Engineer: An arginine juts from a loop beside a hydrophobic patch on our target, the acetolactate synthase small subunit from the PVC group. The design facing it is a 75-residue minibinder.

The target sequence is: MKSMKHIINCLVENQPGVLARIVGLISGRGYNIETLNVGPTEDPTVSKMTIVVPGDSHVIEQVTHQLSKQIDVIEVVNMTNRRHLDRELILVRVATESHNARAEIVDLAALFRGHVVSVQEDSVTIQMVGNQETVADFLCLMKPYSIVDISRTGVIAVGREAPGASAAKG

The starting binder is: DELEFEVEEFIDEEDGEEYIRIALRKGDNFIAFKVPKDHPEFARLVELVLSKMAEIFGIEGLEELLEAIENVLNN

Analyst: Every structure and outcome here is computed, with nothing measured at the bench. The binder meets the target mainly through its third strand and first helix.

Engineer: The first step puts leucine in place of Phe33, on the binder's third strand. What happens?

Analyst: That is predicted to impair binding. Phe33 rests against target Phe112, whereas leucine touches target Asp137 and Leu141 instead. The new contacts apparently don't compensate for leaving Phe112, so the starting design remains the running best.

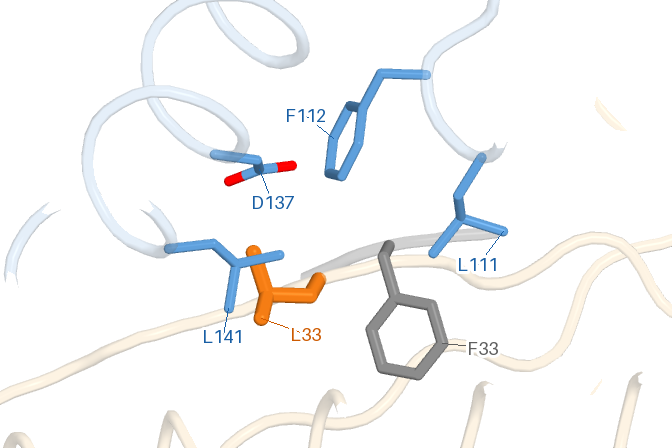
Leucine in place of binder Phe33, with the old side chain gray, the new one orange, and target Leu111, Phe112, Asp137 and Leu141 blue. In every panel, a dashed line is a polar contact in that particular model; the description keeps to bonds found in a majority of the models.

Engineer: What about isoleucine in place of Leu48, in the binder's first helix?

Analyst: It is predicted to diminish binding, and leucine stays. Both side chains touch target Glu104 and Leu108, but binder Asp15 loses its salt bridge to target Arg113, and binder Phe33 leaves target Phe112. Isoleucine branches closer to the backbone, which may suit this helix less well.

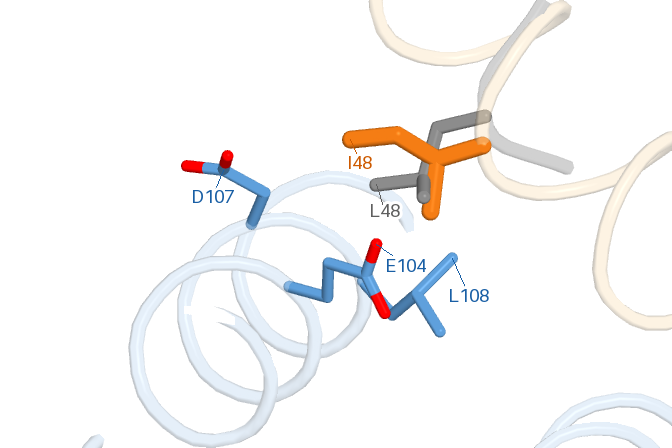
Isoleucine in place of binder Leu48, with target Glu104, Asp107 and Leu108.

Engineer: And tyrosine in place of Asp28, in a binder loop, together with glutamine in place of Glu55, in the first helix?

Analyst: The pair is predicted to improve binding, and both mutations enter the running best. Position 28 has no lasting target contact either way, and position 55 lies against target Pro144 before and after. Each mutation removes a negative charge, but the contacts don't explain the gain, and neither can be credited alone.

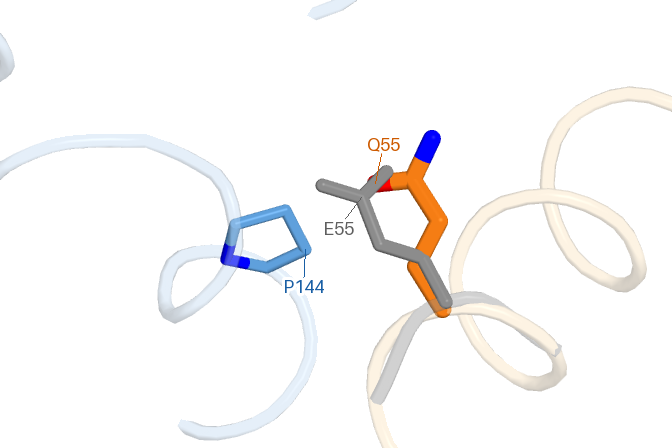
Glutamine in place of binder Glu55, with target Pro144.

Engineer: How does methionine in place of Leu45 fare, also in the first helix?

Analyst: The mutation is predicted to impair binding and is dropped. Either residue sits against target Asp107, so the contacts offer no clear reason. Methionine's more flexible chain may cost more to hold still.

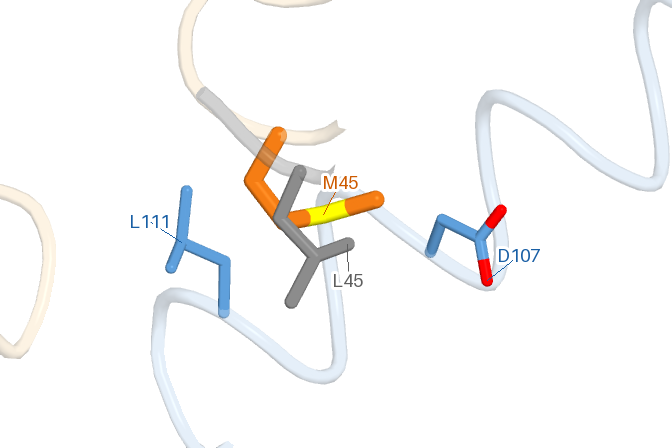
Methionine in place of binder Leu45, with target Asp107 and Leu111.

Engineer: What does lysine in place of binder Leu48 do?

Analyst: It is predicted to diminish binding sharply. In the running best, Leu48 nestles against target Glu104, Asp107 and Leu108. With lysine, no reliable bound arrangement emerges, so there are no new contacts to compare. Despite its acidic neighbours, this position seems to need a nonpolar side chain, and it keeps leucine.

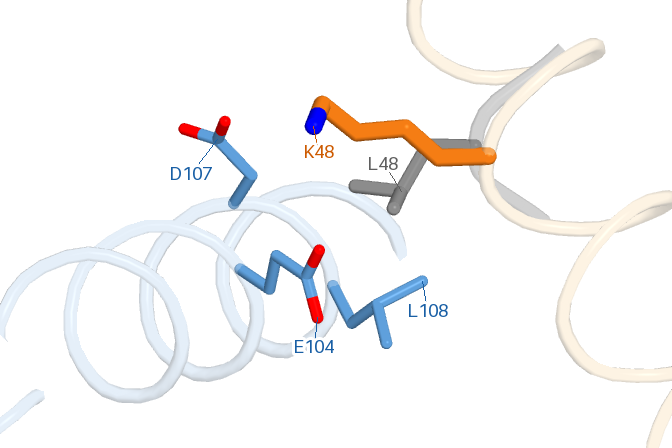
Lysine in place of binder Leu48, with target Glu104, Asp107 and Leu108.

Engineer: On the binder's second strand, what about glycine in place of Tyr19?

Analyst: This step is predicted to impair binding, so tyrosine stays. Its hydrogen bond to target Arg113 disappears, and glycine makes no steady contact. Binder Glu17 gains a salt bridge to that arginine and binder Leu45 reaches target Leu111, apparently without making up the loss. Glycine may also loosen the strand.

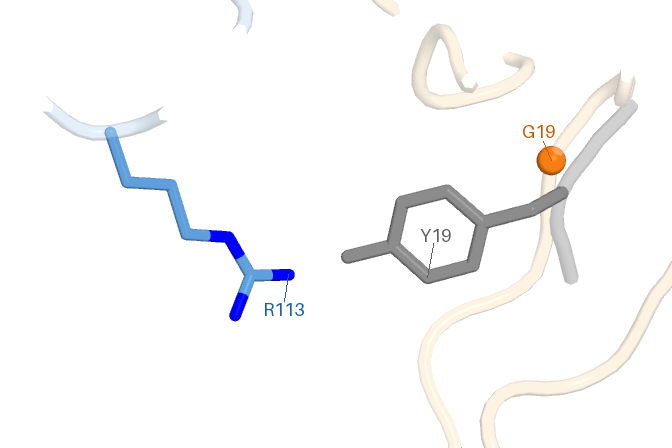
Glycine in place of binder Tyr19, with target Arg113.

Engineer: Suppose the first helix takes asparagine in place of Leu48 and tyrosine in place of Met53?

Analyst: Together they are predicted to diminish binding, and neither is kept. Asn48 trades leucine's packing for a hydrogen bond to target Asp107. Where Met53 only grazes target Leu141, Tyr53 hydrogen-bonds to that residue's backbone and presses against both it and target Pro144.

The binder also shifts. Its Arg21 pairs with target Asp137 and its Phe33 meets target Leu111, but its Glu14 nears the like-charged target Asp86. Binder Asp15, Ile31 and Val49 lose target Arg113, Cys140 and Leu141, respectively. Losing Leu48 is a plausible cause, though the two mutations can't be separated.

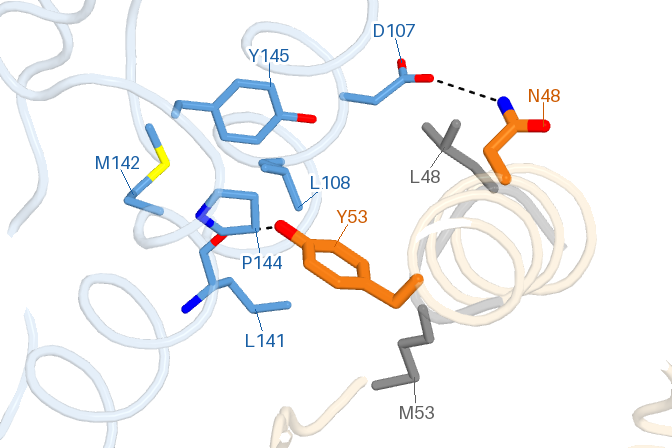
Asparagine in place of binder Leu48 and tyrosine in place of Met53, with the old binder laid onto the new pose beside target residues including Asp107, Leu108, Leu141 and Pro144.

Engineer: Back on the third strand, what comes of leucine in place of Ile31?

Analyst: Leucine is predicted to boost binding and joins the running best. Isoleucine touches target Asp137, Cys140 and Leu141, while leucine keeps Cys140 and Leu141. Its shape may fit that nonpolar surface better, though the contacts alone don't show why.

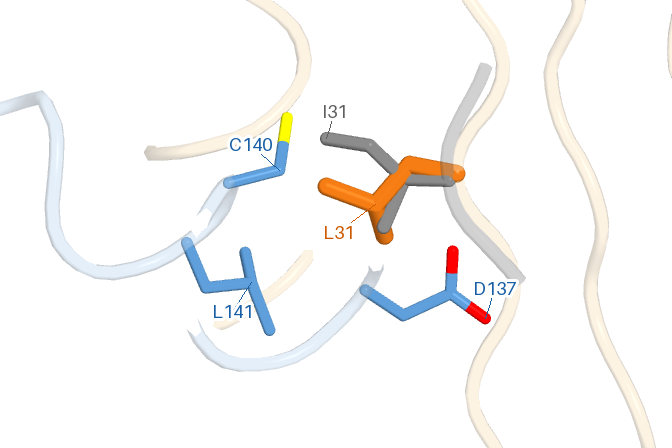
Leucine in place of binder Ile31, with target Asp137, Cys140 and Leu141.

Engineer: And methionine in place of Lys34, along the same strand?

Analyst: Predicted binding is essentially unchanged. Lysine sits near target Arg113, positive beside positive. Methionine removes that pairing and just brushes target Leu111, while binder Leu31 picks up target Asp137. The repulsion presumably costs little, and the running best keeps lysine.

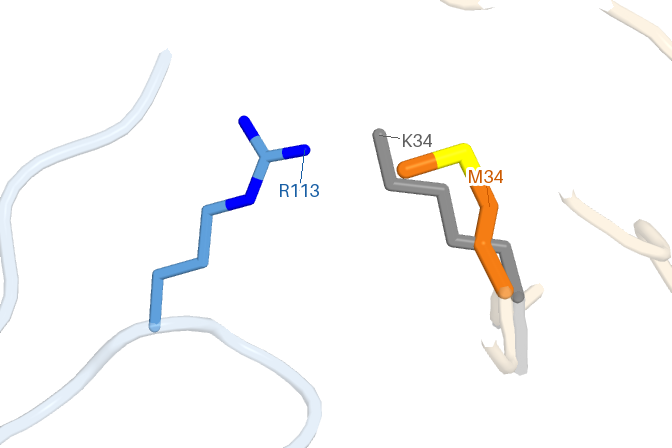
Methionine in place of binder Lys34, with target Arg113.

Engineer: What if isoleucine in place of Leu48 is tried on the current running best?

Analyst: Here it is predicted to impair binding severely, and Leu48 is retained. Both residues again touch target Glu104 and Leu108, so the contacts don't account for so large a drop. I infer that leucine's exact shape, or its greater ease in a helix, matters beyond being hydrophobic.

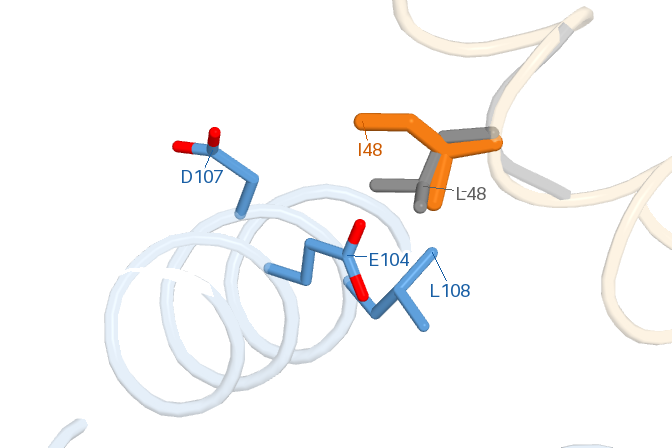
Isoleucine in place of binder Leu48, alongside target Glu104, Asp107 and Leu108.

Engineer: How about valine in place of binder Phe33?

Analyst: That mutation is predicted to improve binding and is carried forward. Valine keeps target Phe112 and adds target Leu141. Elsewhere, binder Leu31 gains target Asp137, while binder Val49 loses target Leu141. Leucine at position 33 also reaches Leu141 but gives up Phe112, so holding both may be the advantage. Valine's branching also suits a strand.

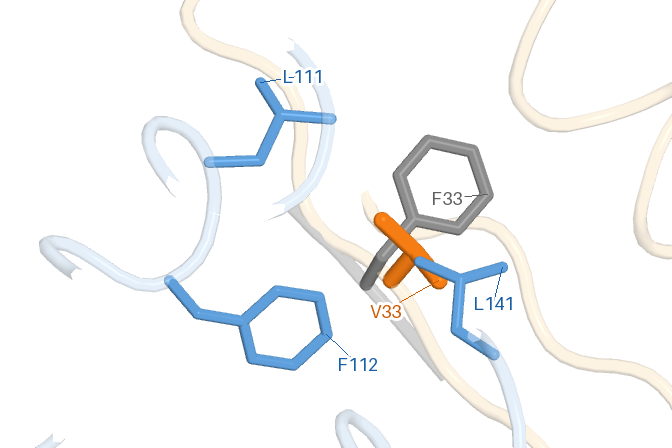
Valine in place of binder Phe33, with target Leu111, Phe112 and Leu141.

Engineer: At the binder's C-terminus, what does glutamine in place of Asn75 do?

Analyst: It is predicted to leave binding about the same, and it isn't kept. Neither residue has a stable contact with the target. Binder Tyr19 loses its hydrogen bond to target Arg113, which suggests that the glycine result there involves more than that bond.

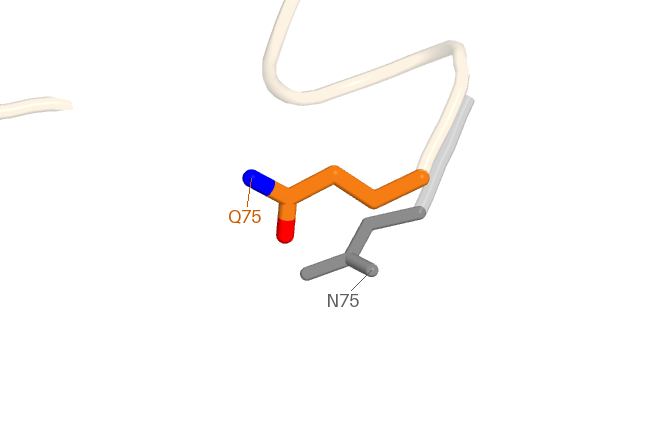
Glutamine in place of binder Asn75, with no target residue near enough to draw.

Engineer: And proline in place of Leu31, on the third strand?

Analyst: Proline is predicted to diminish binding, so Leu31 stays. The position still touches target Asp137 and Cys140 but loses Leu141, although binder Val33 gains target Leu111. The lost hydrophobic contact may matter, and proline's constrained backbone, with no amide hydrogen, generally fits strands poorly.

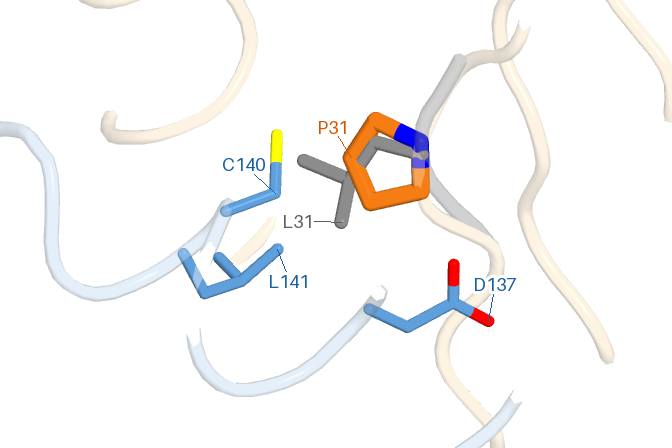
Proline in place of binder Leu31, with target Asp137, Cys140 and Leu141.

Engineer: What about arginine in place of Glu64, in the binder's second helix?

Analyst: No real change in binding is predicted, and the running best stands. Neither side chain engages the target consistently, which probably explains why reversing the charge matters so little.

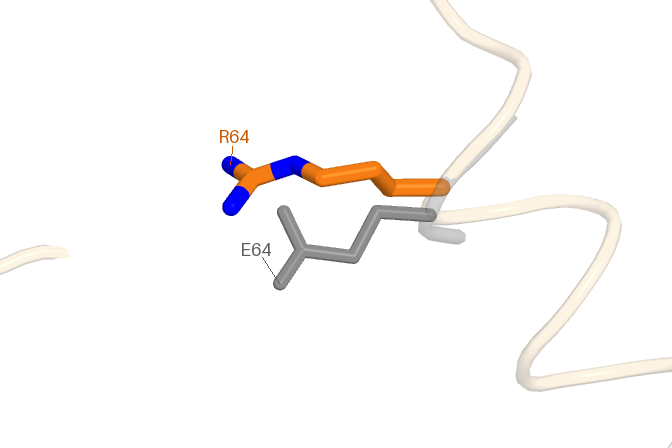
Arginine in place of binder Glu64, with no target residue close enough to show.

Engineer: What happens with phenylalanine in place of Val49 and proline in place of Lys52, both in the first helix?

Analyst: This step is predicted to impair binding greatly, and both mutations are discarded. Val49 only skims target Leu108 and Leu111, but Lys52 forms a salt bridge with target Glu104 and lies along target Pro144 and Tyr145. The mutated binder can't be placed on the target with confidence. Proline removes the charge and may kink the helix, and phenylalanine may crowd the interface, but neither effect is isolated.

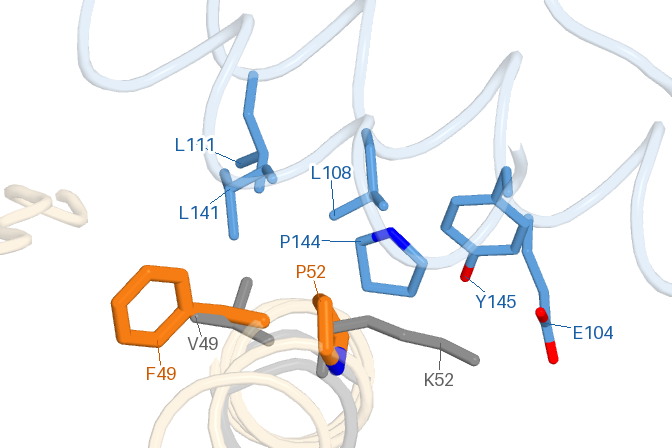
Phenylalanine in place of binder Val49 and proline in place of Lys52, with target Glu104, Leu108, Leu111, Leu141, Pro144 and Tyr145.

Engineer: Which design comes out best overall?

Analyst: The one with tyrosine in place of Asp28, leucine in place of Ile31, valine in place of Phe33 and glutamine in place of Glu55. Together these are predicted to boost binding greatly over the start, and the interface is modelled with confidence.

Its sequence is: DELEFEVEEFIDEEDGEEYIRIALRKGYNFLAVKVPKDHPEFARLVELVLSKMAQIFGIEGLEELLEAIENVLNN

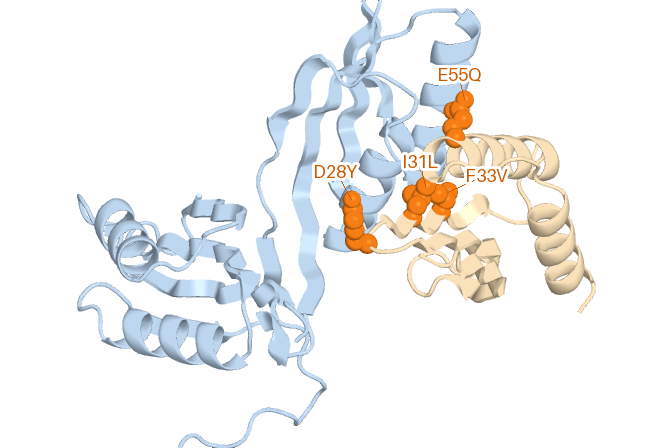
The whole final complex, with the target pale blue, the binder pale orange, and side chains that differ from the start as orange spheres.

Engineer: So what does this target want from a binder?

Analyst: The predictions favor nonpolar side chains of particular shapes. On the binder's strand, that means leucine at 31 against target Cys140 and Leu141, and valine at 33 spanning target Phe112 and Leu141. On its helix, they favor leucine at 45 against target Asp107 and especially at 48, against target Glu104 and Leu108. Binder Val35 and Ile56 extend the packing, and the backbone of binder Ala32 hydrogen-bonds to target Asp137, though no step tests these three.

Around that core, the modelled partners are polar. Binder Glu14, Asp15 and Tyr19 engage target Arg113, with Glu14 also reaching target Arg87. Binder Arg44 and Lys52 pair with target Asp107 and Glu104, respectively. Tyrosine at 28 and glutamine at 55 are supported only as a pair.

In the binder, the predictions argue against isoleucine or lysine at 48, methionine at 45, leucine at 33, glycine at 19 and proline at 31. They also disfavor Asn48 combined with Tyr53, and Phe49 combined with Pro52. Overall, they favor side chains that suit their own strand or helix while fitting the target's hydrophobic patch.